User: The target is a homing endonuclease LAGLIDADG domain-containing protein from a marine sediment metagenome.

Target sequence: MIFQAYQSTPASLNIMKEIEAAYLAGFFDGEGFICLRYYIGKRMPKGIKLECGLVNTNLEILVETQTAFGGNISPMNRGVFRQNRPCYQLQFAAKQSYLFLKTLYPYLKLKRVEADIAFSFQERKDKRKFGERTEEDIAFEEEQRKLIVSLHGRKQRK

Starting minibinder: MIFDNPDELSDEEKDDLLDEFIDQLKDFSDIDYEDFYEVAEEVLKDNNPFILASEDKKERLEKLARDILEFFKENYPEYLQ

Computed backbone of the complex, before any changes:
Amino acid sequence: MIFQAYQSTPASLNIMKEIEAAYLAGFFDGEGFICLRYYIGKRMPKGIKLECGLVNTNLEILVETQTAFGGNISPMNRGVFRQNRPCYQLQFAAKQSYLFLKTLYPYLKLKRVEADIAFSFQERKDKRKFGERTEEDIAFEEEQRKLIVSLHGRKQRK
Amino acid sequence: MIFDNPDELSDEEKDDLLDEFIDQLKDFSDIDYEDFYEVAEEVLKDNNPFILASEDKKERLEKLARDILEFFKENYPEYLQ
């Protein structure tokens, strides 16, 4: 039996947060994305950052998620079909992405492998100090990016 | 930590900006002032585009980069090796 949360107890609050995380993980499995994206800037070798988020036509659920986890909501240009409904994206980057994915991870069914790659990427990056990005770090990051791209069935971009 | 924008960010929003700034800076093998400037511009474009519309954009970006660097030195000295 699922309890309605009692605001005054930590155990009841934890159960309520787990139920919300499980629901959101189902939503994320269907509508979410995880990617390792190159920076747009001119730097070489290119930096890579972790991003994740949700895409949906229902702005209300994205705002509810943003209230709980942060992130930035923006309208999306669907582009190809004039009859498409307006669409929105809630996006996280770097540490926000990592923390969001960690919260959902126990309940993910479809994107656990992508989340594992994201964790491995971000944890390695977080351990390194300024000026300590080696050729091995770059190779690792590029490999993680290629792995995520292959899981999405997309051809790798150069 | 204070940005020049009159609409001040919450402490949580400032921490998120700093985390993204640190995350991007870790991709450089050597860091100079241009690196802080470029990273500050990228982080701000996604989070506060009004700074980029300013006539004194360069001076504001330089001030932001210095403010973030000072915050970084105070709160994350382990990154200064």
């Amino acid at each position: 039996m699922i309890f309605q949360a009692y605001q005054s107890t930590p155990a009841s609050l934890n159960i309520m947060k787990e139920i919300e995380a499980a629901y959101l993980a189902g939503f994320f499995d269907g509508e979410g994305f995880i990617c390792l994206r190159y920076y747009i800037g001119k730097r070489m070798p290119k930096g890579i950052k972790l991003e994740c988020g949700l895409v949906n036509t229902n702005l209300e659920i994205l705002v509810e998620t943003q209230t709980a986890f942060g992130g930035n909501i923006s309208p999306m240009n669907r582009g190809v079909f004039r009859q498409n409904r307006p669409c929105y994206q809630l996006q996280f980057a770097a540490k926000q992405s990592y923390l969001f994915l960690k919260t959902l991870y126990p309940y993910l069914k479809l994107k656990r492998v992508e989340a594992d790659i994201a964790f491995s990427f971000q944890e390695r990056k977080d351990k390194r100090k300024f000026g300590e990005r080696t050729e091995e770090d770059i190779a690792f990051e590029e490999e993680q990016r290629k792995l995520i791209v292959s899981l999405h069935g997309r051809k790798q971009r150069k | 930590m204070i940005f020049d924008n009159p609409d001040e960010l919450s402490d949580e929003e400032k921490d998120d900006l700093l985390d993204e700034f640190i995350d991007q800076l870790k991709d450089f093998s050597d860091i100079d002032y241009e690196d802080f400037y470029e990273v500050a511009e990228e982080v701000l474009k996604d989070n506060n585009p009004f700074i980029l519309a300013s006539e004194d954009k360069k001076e504001r970006l330089e001030k932001l980069a210095r403010d973030i660097l000072e915050f970084f030195k105070e709160n994350y000295p382990e990154y200064l090796q």

All structures and binding outcomes here are predictions from modelled complexes, not measurements.

What does the binder mutation F21I do?

Reply: It is predicted to be deleterious, so the starting design remains the incumbent. F21, in helix 1, has no lasting contact with the target, yet the variant cannot be docked with confidence. Contacts don't explain this result.

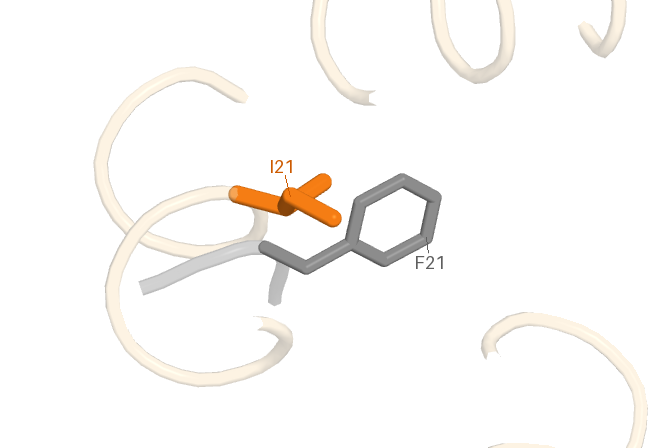
F21I, with no target residue near enough to draw; close-ups show old side chains in gray, new ones in orange and target residues in blue. Throughout, dashed lines are the polar contacts of just the one model drawn; only those that persist from model to model count as bonds in the text.

User: What about Q24F with S29D?

Reply: The pair is predicted to be neutral and is not kept. In helix 1, Q24 lies against the target's Y39 and makes a backbone hydrogen bond to it. F24 loses that bond but touches both Y39 and K49 as the binder shifts. Loop residue 29 gives up only a faint contact with the target's G131 and R133.

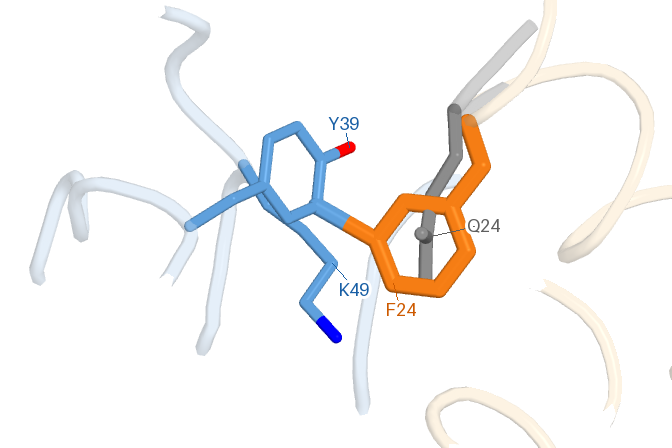
Q24F beside target Y39 and K49.

User: And D23I with F72L?

Reply: The modelled interaction gets weaker, with no reliable placement, and both are dropped. D23, in helix 1, forms a salt bridge with the target's K125 and a hydrogen bond to Q122, which an isoleucine side chain cannot do. F72, in helix 4, rests on the target's F130. Either change could be responsible.

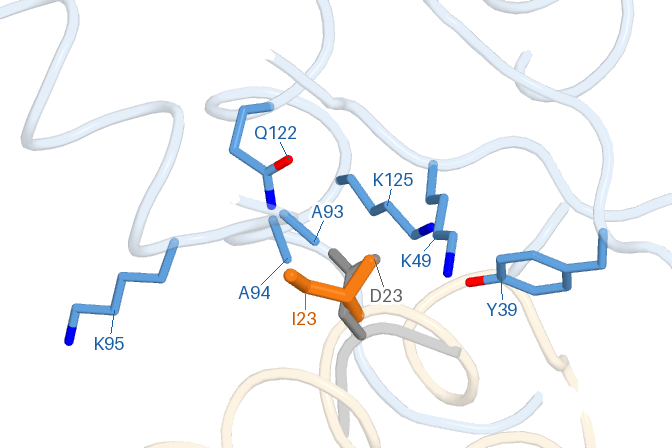
D23I with target residues including A94, Q122 and K125.

User: How do Q24L and K26E fare?

Reply: They are computed to be unfavorable, and the incumbent stands. K26, in helix 1, lies along the target's K125 and F130 and hydrogen-bonds to the backbone of D126 and R128. Glutamate cannot donate such bonds and would bring negative charge near D126, which may be why the pose becomes uncertain.

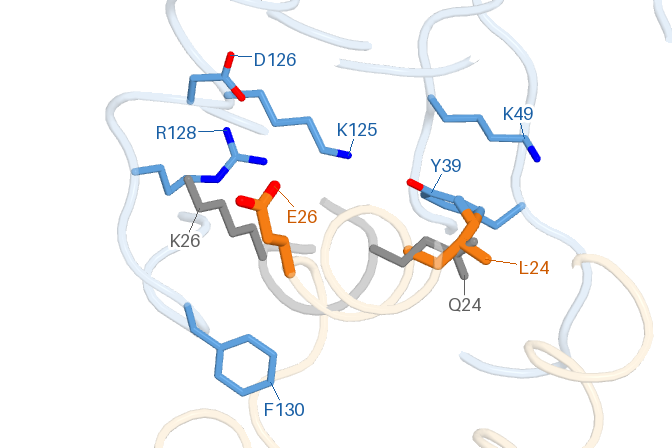
K26E and Q24L with target Y39, K49, K125, D126, R128 and F130.

User: And Q24L with K26D?

Reply: This too is predicted to be deleterious and is discarded, again without a trustworthy pose. Aspartate has the same drawbacks and less reach. Both variants contain Q24L, however, so the charge reversal cannot take sole blame.

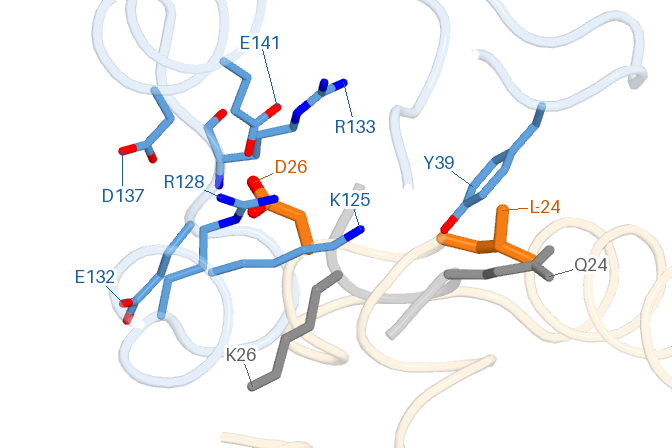
K26D and Q24L with target residues including Y39, K125, R128 and R133.

User: What happens with S29K and E42R?

Reply: Modelled binding weakens, so neither is kept. S29 only grazes the target's G131 and R133, and E42, in helix 2, only grazes I40. The variant has no dependable pose, perhaps because it adds positive charge opposite a surface rich in lysine and arginine.

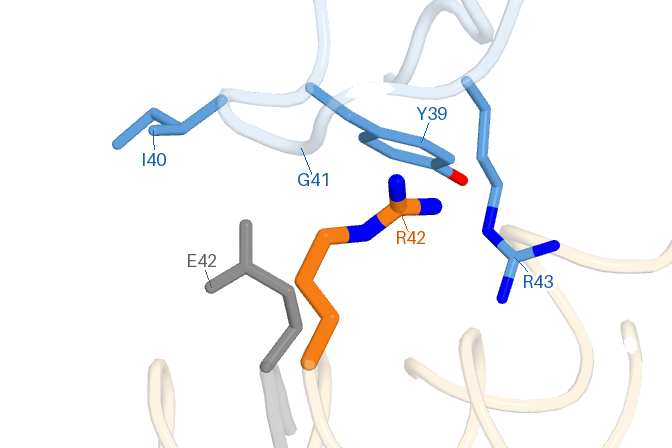
E42R near target Y39, I40, G41 and R43.

User: What about I31M with E78A?

Reply: These are computed to be neutral, leaving the incumbent in place. Neither loop residue has a stable target contact beforehand, and afterwards M31 merely brushes the target's R43. The binder's D27 loses its hydrogen bond to Y39 at no apparent net cost.

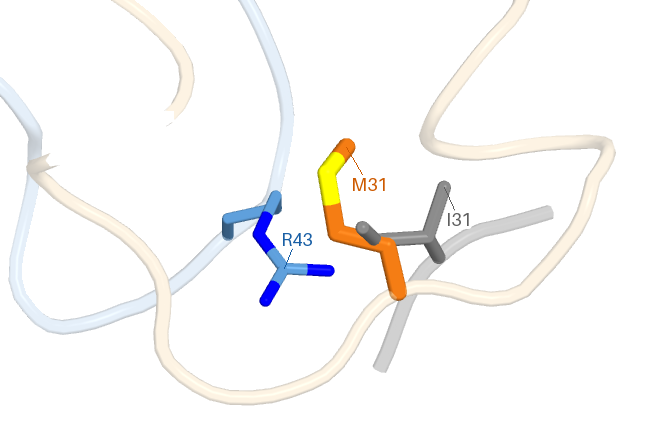
I31M near target R43.

User: And F28V with D35E?

Reply: The combination is predicted to be deleterious and is set aside. F28, in the loop after helix 1, leans on the target's R43, while D35, in helix 2, forms a salt bridge with it. Valine offers less surface and glutamate moves the charge outward. Either might disturb that hold, though the new pose is too uncertain to tell.

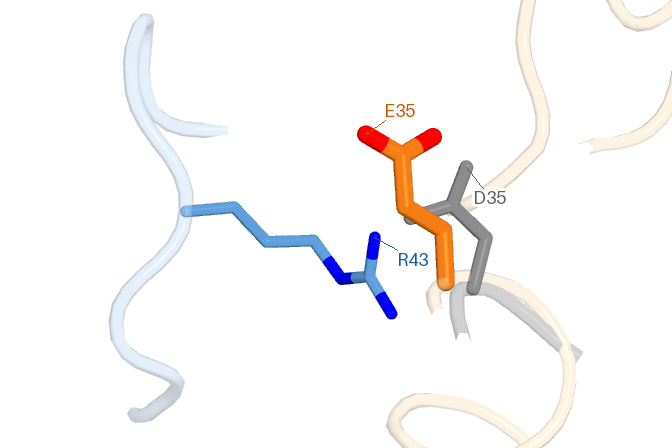
D35E beside target R43.

User: What do Q24M and F28Y do?

Reply: The modelled interaction gets stronger, and this becomes the incumbent. M24 keeps the backbone hydrogen bond and contact with the target's Y39, offering its ring a flexible, nonpolar partner. Y28 now rests against the target's P45 instead of R43. Aromatic rings pair well with proline, but the two mutations share the credit.

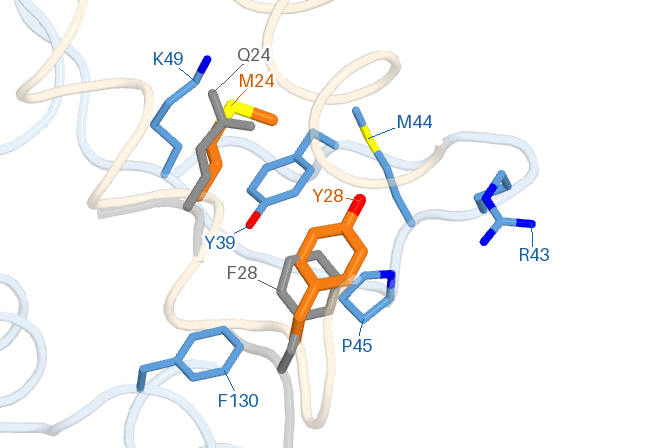
F28Y and Q24M with target Y39, R43, M44, P45, K49 and F130.

User: How about F3M with Y28Q?

Reply: They are computed to be strongly unfavorable and are dropped. Each removes a loop aromatic from a target proline: F3 from P75, and Y28 from P45. No credible pose remains, suggesting that at least one of those rings matters.

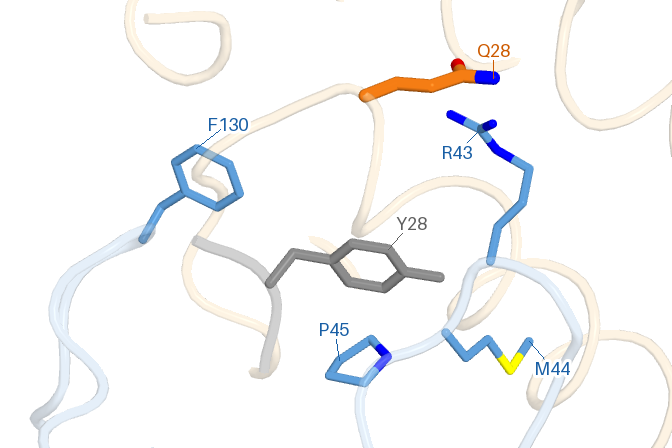
Y28Q near target R43, M44, P45 and F130.

User: And D16M?

Reply: It is predicted to be neutral and is not carried forward. In the incumbent, D16 of helix 1 hardly reaches the target's Q96. Methionine makes fuller contact, which apparently adds little.

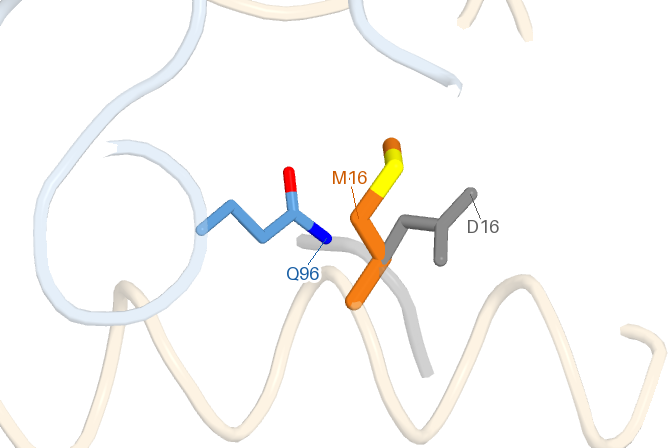
D16M beside target Q96.

User: What does E38K do?

Reply: The modelled interaction gets much weaker, so E38 stays. This helix 2 glutamate lies against the target's G41 and hydrogen-bonds to the backbone of K42. Lysine cannot accept such a bond and would bring positive charge toward K42 and R43, plausibly explaining why no clear pose emerges.

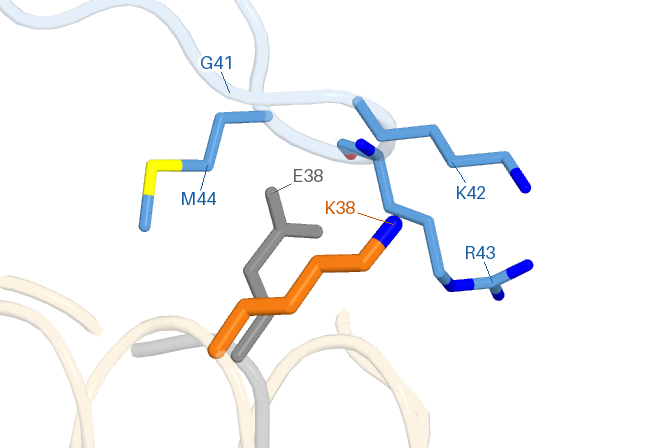
E38K with target G41, K42, R43 and M44.

User: And E38D?

Reply: This one is computed to be neutral, and the incumbent is unchanged. The shorter D38 loses the backbone bond and touches the target's M44 instead, while the binder's E34 gains a salt bridge with R43. Negative charge here may matter more than that particular hydrogen bond.

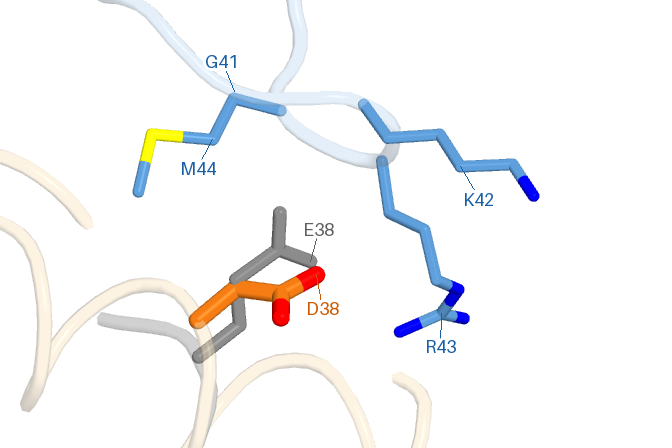
E38D with target G41, K42, R43 and M44.

User: What about D16I with E42Y?

Reply: The pair is predicted to be beneficial and joins the incumbent. I16, like D16, only skims the target's Q96. E42 has no persistent contact at this point, whereas Y42 hydrogen-bonds to the target's R37 and settles against Y39 and M44. The binder's E34 also bridges to R43, and its Y76 meets F130. Tyrosine's ring and hydroxyl look the likelier source of the gain, though E42Y is not tested alone.

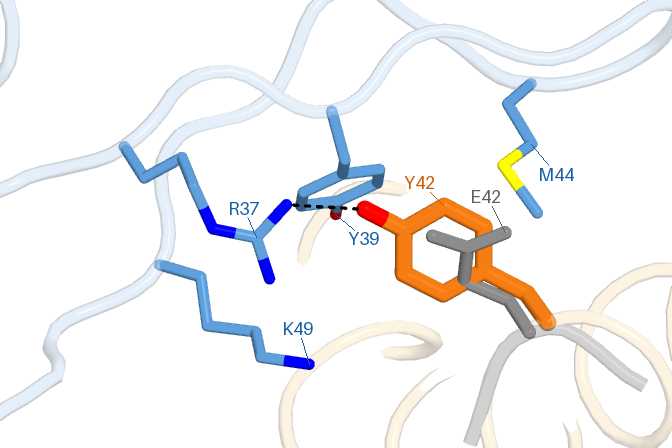
E42Y with target R37, Y39, M44 and K49.

User: How do L18G and E38Q fare?

Reply: They are computed to be highly unfavorable, and neither is kept. E38 now touches the target's G41, R43 and M44 and bonds to the backbone of K42 and R43. Uncharged Q38 retains only the G41 contact, and the binder shifts. That fits a need for an acid, but glycine at 18, though it makes no steady target contact, could also destabilize helix 1.

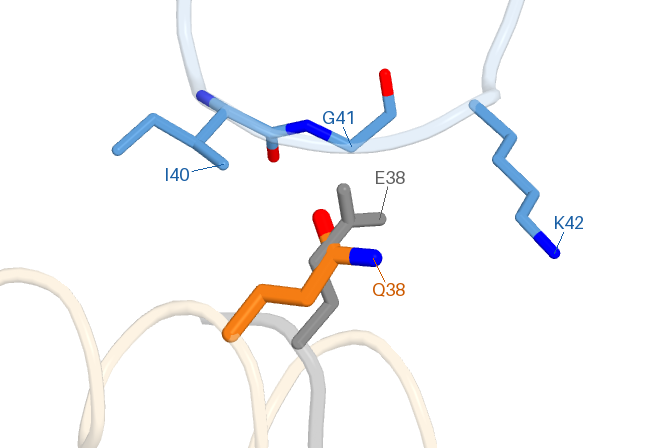
E38Q near target I40, G41 and K42.

User: What does F21I do on this incumbent?

Reply: Here it is predicted to be beneficial, and it is kept. Position 21 still has no lasting target contact, but the binder's E20 and M24 now lie against the target's K49, and D19 hydrogen-bonds to the backbone of K95. The K26 contact with K125 and the Y76 contact with F130 are lost. The effect seems indirect, perhaps through how helix 1 sits, and the contrast with the first step shows that it depends on the surrounding sequence.

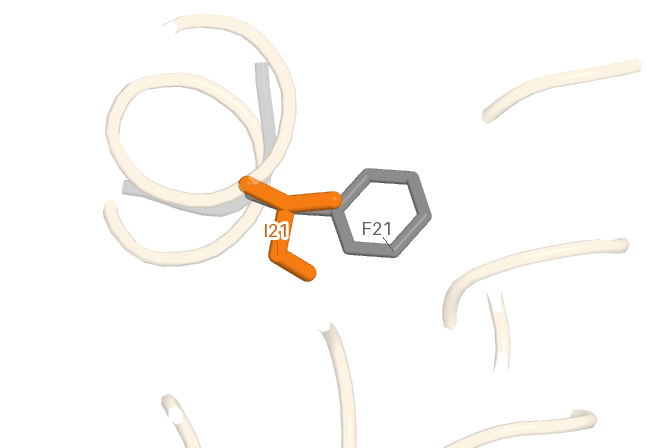
F21I, with no target residue close enough to be drawn.

User: And M24W?

Reply: Modelled binding becomes far weaker, so M24 stays. W24 still meets the target's Y39 and M44 but no longer K49. The binder's E20 also loses its packing against K49, and K26 loses contacts with R128. New polar contacts elsewhere, including binder D30 with target R43, do not compensate. The bulky indole probably unseats helix 1.

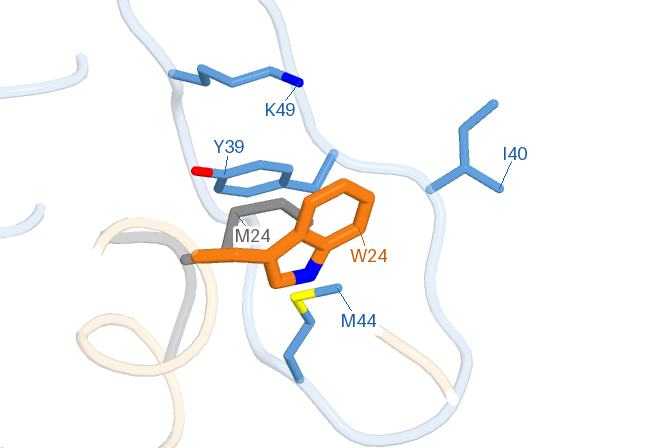
M24W with target Y39, I40, M44 and K49.

User: Which design comes out best?

Reply: The incumbent carrying D16I, F21I, Q24M, F28Y and E42Y. It is predicted to bind far better than the start, with a confidently modelled interface.

Final sequence: MIFDNPDELSDEEKDILLDEIIDMLKDYSDIDYEDFYEVAEYVLKDNNPFILASEDKKERLEKLARDILEFFKENYPEYLQ

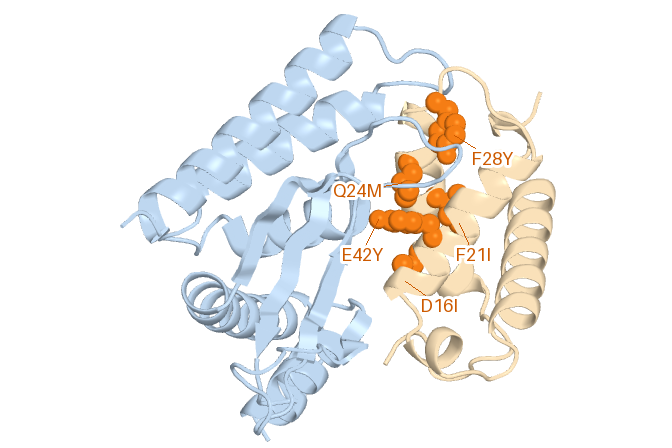
The final complex, with the target in pale blue, the binder in pale orange and side chains that differ from the start as orange spheres.

User: What does this target want from a binder?

Reply: The predictions favor acidic side chains facing its basic surface. On helix 1, E20 pairs with the target's K49, D23 with K125, and D27 with K125, R128 and R133. The binder's D32, E34 and D35 surround R43, and D46 meets R37 and K49. Position 38 favors an acid beside the target's G41 to M44 loop, while binder K26 supplies hydrogen bonds to the backbone of D126 and R128. Many of these roles rest on modelled contacts alone.

Among the charges, the predictions favor well-fitted nonpolar surfaces: methionine at 24 against the target's Y39, M44 and K49, tyrosine at 28 against M44 and P45, and tyrosine at 42 against Y39 and M44. The binder's I22, L25, I31 and Y79 gather around F130. Isoleucine at 21 is favored only in the later background.

The clearest things to avoid are lysine at 38 and tryptophan at 24. Acids at 26, added positive charge at 29 and 42, and losing D23 or the ring at 28 also look unfavorable, though that evidence comes only from paired mutations.